# Nanobody mutations against cysteine-rich repeat secretory protein 26

The target is the Gnk2-homologous domain of cysteine-rich repeat secretory protein 26 from Arabidopsis thaliana.

Target sequence: YLNHQCNNTQGRYTHGSTFEKNLNQVLHNISNLDLRYGYAYVSNVVAYKVSKDPNIVFVLLQCRGDSFGSKCHSCLSTAVSGLRERCPGNRGATIWYDQCLLEISSVDS

Starting nanobody, numbered sequentially along its chain: EVQLLESGGGEVQPGGSLRLSCAASGFTFSLVGMSWYRQAPGKQREWVSTITRGGRTYYAESVKGRFTISRDNAKNTLYLQMSSLRAEDTAVYYCATLAMVETSDGTTTLRYYWGQGTLVTVKP

Every structure described here is computed, and every rise, fall or lack of change in affinity is an estimate rather than a measurement.

## 1. What does glycine in place of the binder's Arg56 do?

Predicted affinity is about the same, so the parent sequence stands. In CDR2, arginine forms a salt bridge with target Glu103 and a hydrogen bond to Ser109. Glycine loses both, which suggests they are dispensable, although new packing by binder Met100 may compensate.

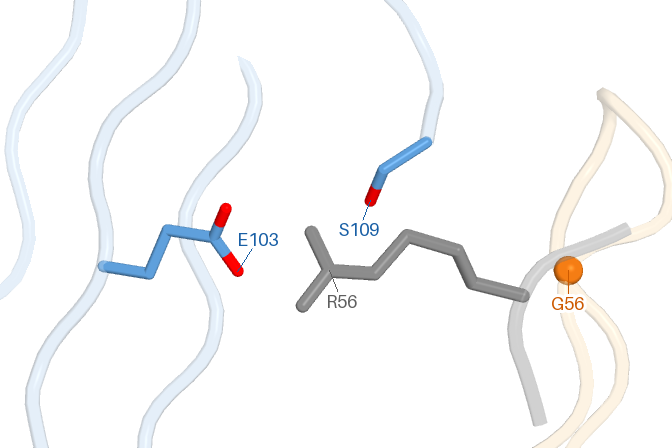
Glycine (orange) in place of Arg56 (gray), with target Glu103 and Ser109 (blue). Each close-up shows one of several predicted models, with close polar atoms joined by dashes; some don't hold up in repeat predictions, and the text doesn't count them.

## 2. How do alanine in place of Tyr59 and phenylalanine in place of Tyr112 fare?

They leave predicted affinity essentially unchanged, and neither is kept. Tyr59 in CDR2 only grazes target Gln62, so alanine gives up little. In CDR3, phenylalanine lacks the hydroxyl that bonds to the backbone of target Tyr39, but its ring still rests on target Tyr37.

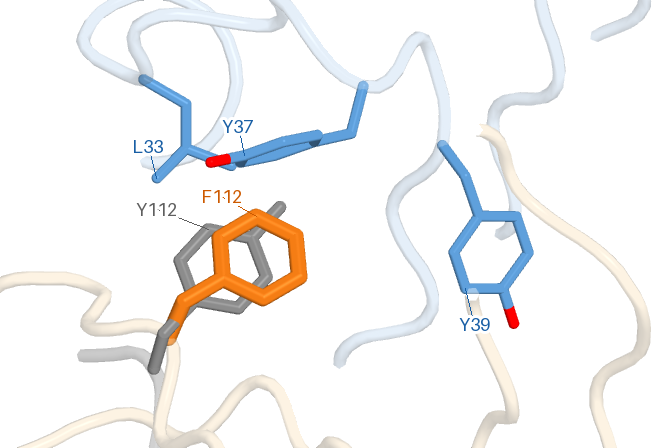
Phenylalanine in place of Tyr112, with target Leu33, Tyr37 and Tyr39.

## 3. What comes of tryptophan in place of Met100?

Predicted affinity holds level, and methionine stays. This CDR3 residue touches target Gln25 and Asn44. The larger tryptophan reaches Val26, Asn29, Val42, Asn44 and Val46 and hydrogen-bonds to the Ser43 backbone. Binder Thr108 loses its bond to target Gln25, perhaps offsetting the broader contact.

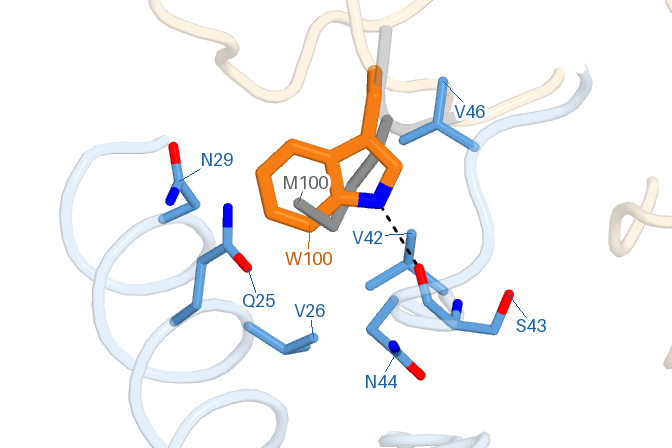
Tryptophan in place of Met100, with target residues including Gln25, Ser43 and Asn44.

## 4. What happens with tyrosine in place of Arg53?

Predicted affinity is higher, and this mutant becomes the parent sequence. Both CDR2 side chains lie against target Phe58 and Asp108, but the salt bridge to Asp108 gives way to a hydrogen bond from the binder's backbone. Binder Thr52 also gains a bond to Asp108, so the loop may be settling more snugly.

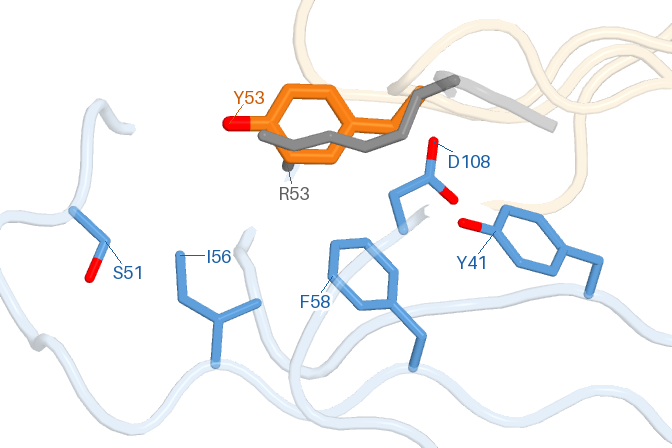
Tyrosine in place of Arg53, with target residues including Phe58 and Asp108.

## 5. What about histidine in place of Leu31 and leucine in place of Tyr53?

The pair makes little difference to predicted affinity and is dropped. In CDR1, histidine loses leucine's contact with target Val45. Leu53 preserves tyrosine's contacts with target Phe58 and Asp108 and adds Tyr41, so an aromatic ring seems optional here.

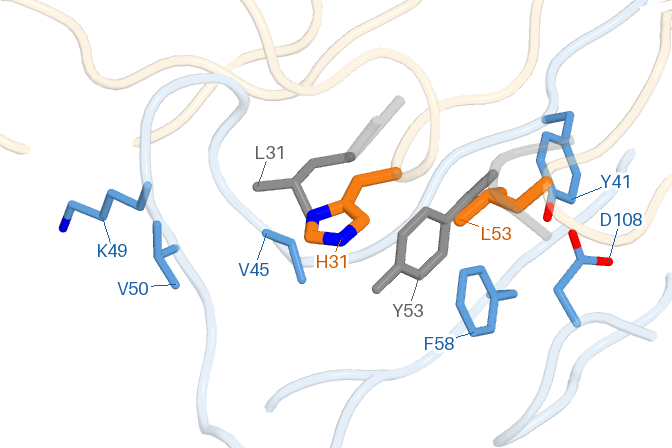
Histidine in place of Leu31 and leucine in place of Tyr53, with target residues including Val45, Phe58 and Asp108.

## 6. What follows from isoleucine in place of Leu98 and valine in place of Leu110?

Predicted affinity is similar, and both CDR3 leucines remain. Isoleucine covers the same hydrophobic patch of target Leu33, Ala40 and Val42. The shorter valine no longer reaches target Ile30 but retains Asn29, Leu33 and Val42. This surface apparently tolerates modest changes in shape.

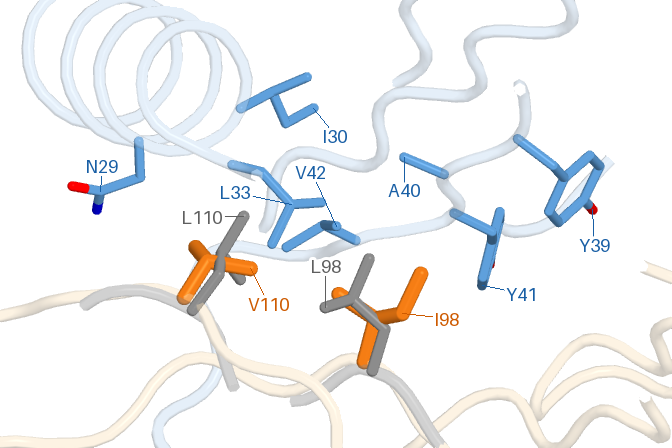
Isoleucine in place of Leu98 and valine in place of Leu110, with target residues including Ile30, Leu33 and Val42.

## 7. How does methionine in place of Tyr58 fare?

The mutant has higher predicted affinity and takes over as the parent sequence. Tyrosine in CDR2 touches target Leu60, while methionine touches both Leu60 and Tyr41. Its flexible, nonpolar chain may fit these strand residues better than a rigid ring does.

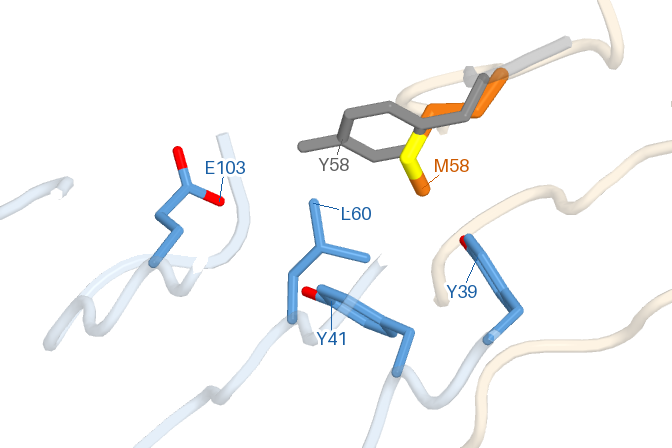
Methionine in place of Tyr58, with target Tyr39, Tyr41, Leu60 and Glu103.

## 8. What does proline in place of Thr108 do?

Predicted affinity barely moves, so threonine stays. Its hydrogen bond from CDR3 to target Gln25 becomes simple packing with proline, while the backbone of binder Leu110 gains a bond to target Asn29. The exchange may be roughly even.

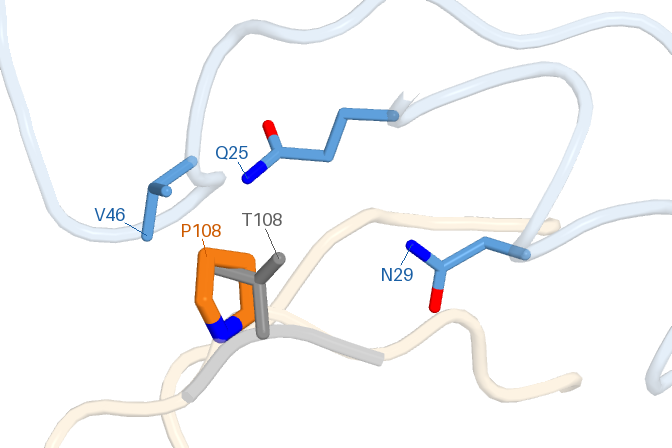
Proline in place of Thr108, with target Gln25, Asn29 and Val46.

## 9. What happens with leucine in place of both Arg56 and Thr109?

Predicted affinity is far lower, and the mutant is discarded. In the parent sequence, Arg56 pairs with target Glu103, and Thr109 in CDR3 just brushes target Asn29. The mutant cannot be placed reliably on the target, so contacts offer no explanation. Since glycine is tolerated at position 56, losing the salt bridge is unlikely to be the whole cause.

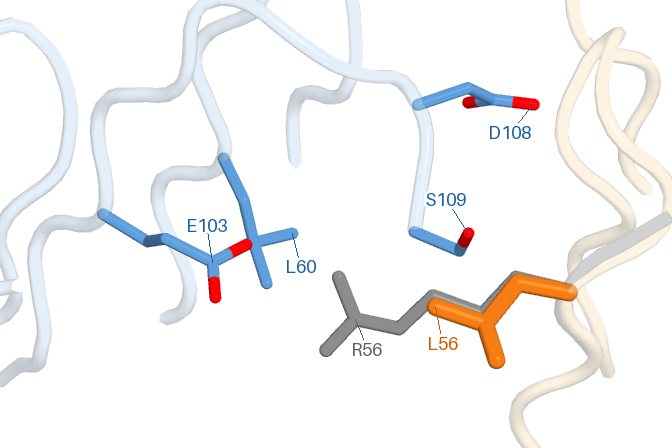
Leucine in place of Arg56, overlaid on the parent's pose, with target Leu60, Glu103, Asp108 and Ser109.

## 10. What comes of phenylalanine in place of Glu102?

There is no appreciable change in predicted affinity, and glutamate remains. This CDR3 residue leans on target Val46 and forms a salt bridge with Lys49. Phenylalanine lies against both, so nonpolar contact may stand in for the charge pair.

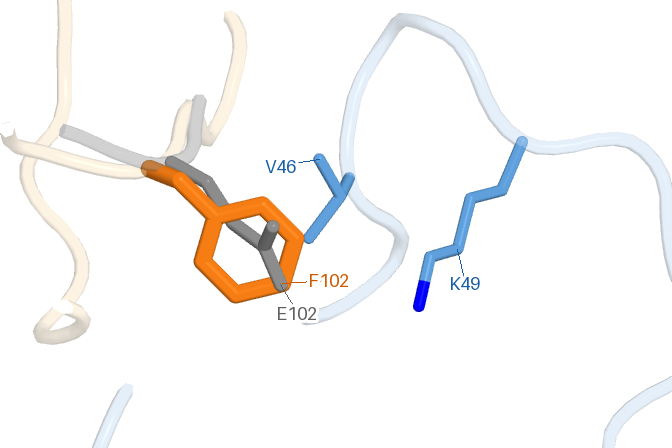
Phenylalanine in place of Glu102, with target Val46 and Lys49.

## 11. How do isoleucine in place of Thr28 and arginine in place of Tyr53 fare?

Together they give higher predicted affinity, and both enter the parent sequence. In CDR1, threonine scarcely reaches target Ala47, whereas isoleucine makes a backbone-to-backbone hydrogen bond with it and nestles against Tyr48 and Lys49. Arg53 restores the salt bridge to target Asp108, and the backbone of binder Glu102 gains a bond to target Tyr48. A closer fit to that target loop is a plausible reason, but this mutant does not separate the two mutations.

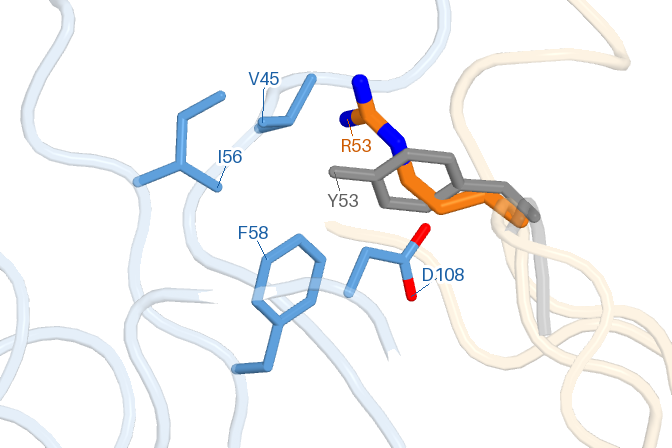
Arginine in place of Tyr53, with target Val45, Ile56, Phe58 and Asp108.

## 12. What about aspartate in place of Ile28?

Predicted affinity is lower, so isoleucine stays. Aspartate loses the backbone bond to target Ala47 and the packing against Tyr48 and Lys49, merely skimming Ala47 and Val50. A short, charged side chain seems ill suited to this loop despite the nearby lysine.

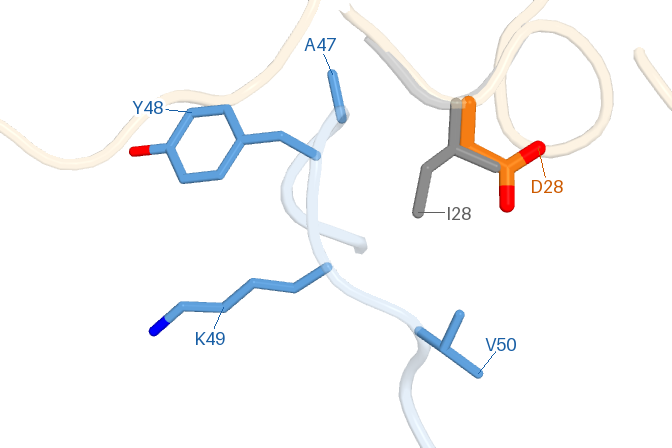
Aspartate in place of Ile28, with target Ala47, Tyr48, Lys49 and Val50.

## 13. What follows from histidine in place of Gly54 and isoleucine in place of Tyr112?

Much lower predicted affinity follows, and neither mutation is kept. In CDR2, glycine's backbone bond to target Asp108 is replaced by a histidine bond to the Ser109 backbone. Isoleucine loses all of tyrosine's contacts, with target Leu33, Tyr37 and Tyr39. The missing ring, the loss of glycine's flexibility, or both could be responsible.

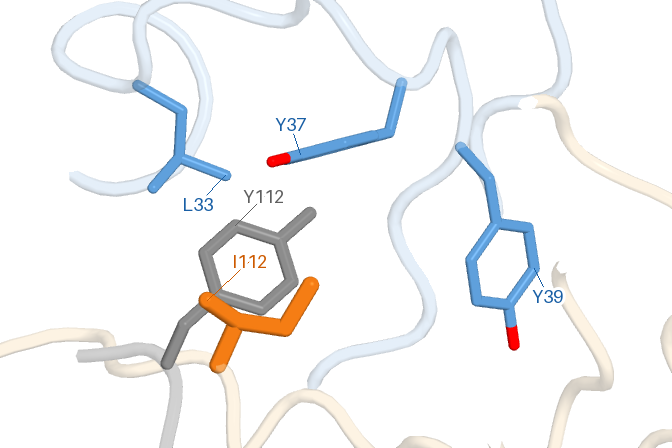
Isoleucine in place of Tyr112, with target Leu33, Tyr37 and Tyr39.

## 14. What does aspartate in place of Thr103 do?

It leaves predicted affinity about where it is and is not adopted. Neither residue makes lasting contact with the target from this CDR3 position, which probably explains why the added charge matters little.

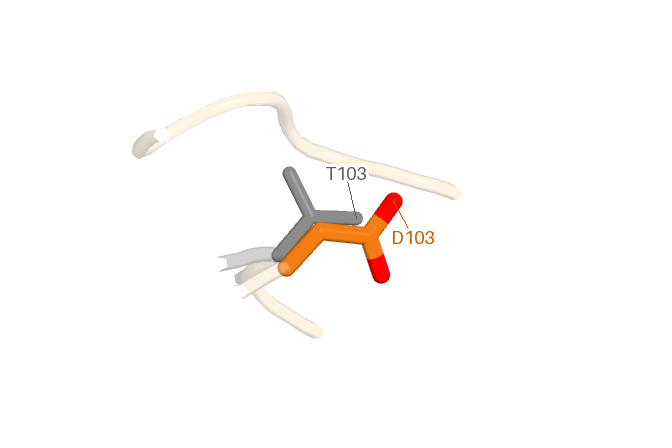
Aspartate in place of Thr103, with no target residue near enough to draw.

## 15. What happens with threonine in place of Leu110?

Predicted affinity is comparable, and the parent sequence keeps leucine. The smaller, polar threonine gives up target Ile30 and Leu33 but still touches Asn29 and Val42. Its new hydrogen bond to Asn29 may repay the lost hydrophobic contact.

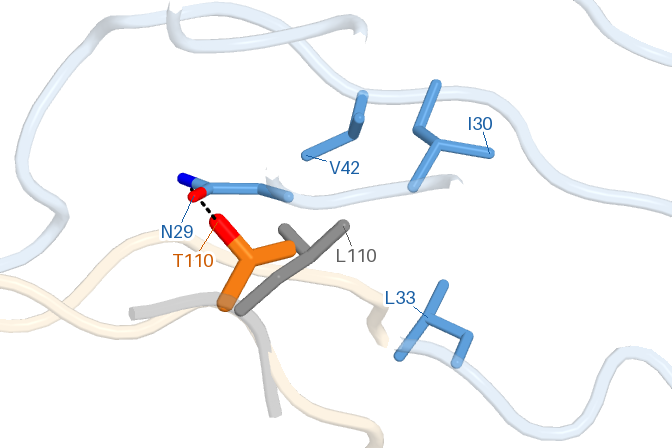
Threonine in place of Leu110, with target Asn29, Ile30, Leu33 and Val42.

## 16. How does glycine in place of Ala99 fare?

This mutant's predicted affinity is lower, and alanine is retained. Alanine only grazes target Ala47 and glycine makes no consistent contact, so the contacts explain little. Glycine may loosen CDR3, making its bound shape costlier to adopt.

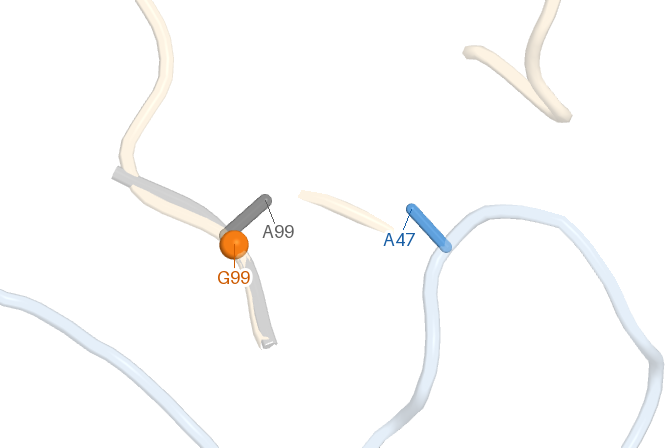
Glycine in place of Ala99, with target Ala47.

## 17. What comes of glutamate in place of Ile28?

Predicted affinity comes out lower, leaving the parent sequence intact. Glutamate preserves the backbone bond to target Ala47 but loses the packing against Tyr48 and Lys49. Aspartate loses that packing too, which suggests that isoleucine's nonpolar contact matters beyond the backbone bond.

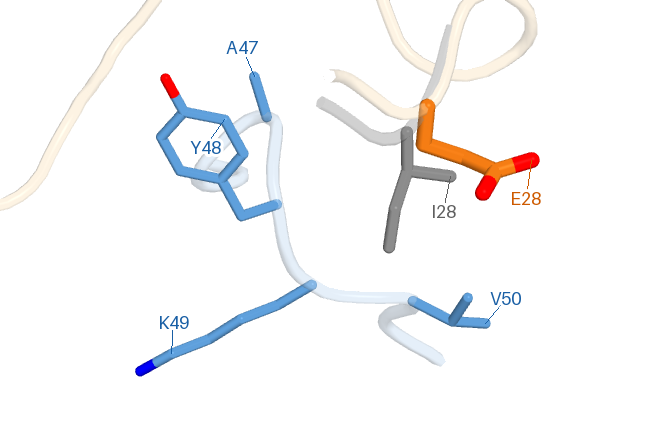
Glutamate in place of Ile28, with target Ala47, Tyr48, Lys49 and Val50.

## Which design is best overall?

Mutant 11 is the best, with far higher predicted affinity than the starting nanobody, although its modelled interface is only moderately confident. It carries isoleucine in place of Thr28 and methionine in place of Tyr58, and position 53 is back to arginine.

Final sequence: EVQLLESGGGEVQPGGSLRLSCAASGFIFSLVGMSWYRQAPGKQREWVSTITRGGRTMYAESVKGRFTISRDNAKNTLYLQMSSLRAEDTAVYYCATLAMVETSDGTTTLRYYWGQGTLVTVKP

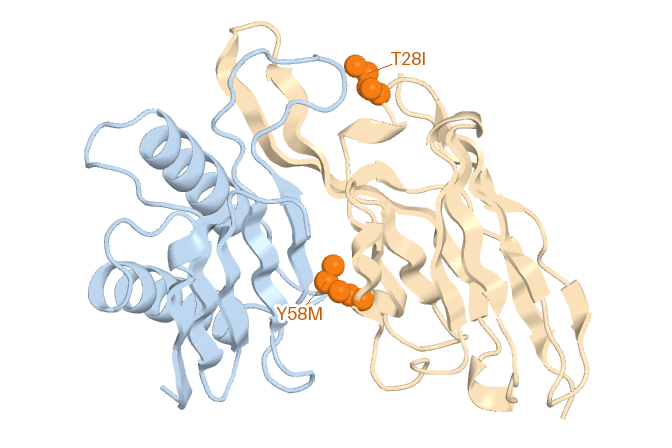
The final complex, with the target pale blue, the binder pale orange, and the changed side chains Ile28 and Met58 as orange spheres.

## What does this target want from a binder?

The predictions favor nonpolar packing at two binder positions: isoleucine at 28, against target Tyr48 and Lys49, and methionine at 58, against target Leu60. At binder position 53, arginine, tyrosine and leucine all meet target Phe58 and Asp108, with tyrosine favored over arginine in the only direct comparison.

In CDR3, the models place aliphatic side chains at 98 and 110 over target Leu33 and Val42, though threonine also serves at 110. An aromatic ring at binder position 112 meets target Tyr37, as do the unvaried framework residues Tyr37, Arg45 and Trp114. Binder Trp47 and Thr50, also unvaried, cover target Tyr39. The salt bridges from binder positions 56 and 102 each appear replaceable, and extra bulk at 100 brings no predicted gain.

The predictions disfavor acidic residues at binder position 28 and glycine at 99. They also strongly disfavor two combinations whose individual effects remain unknown: leucines at 56 and 109, and histidine at 54 with isoleucine at 112.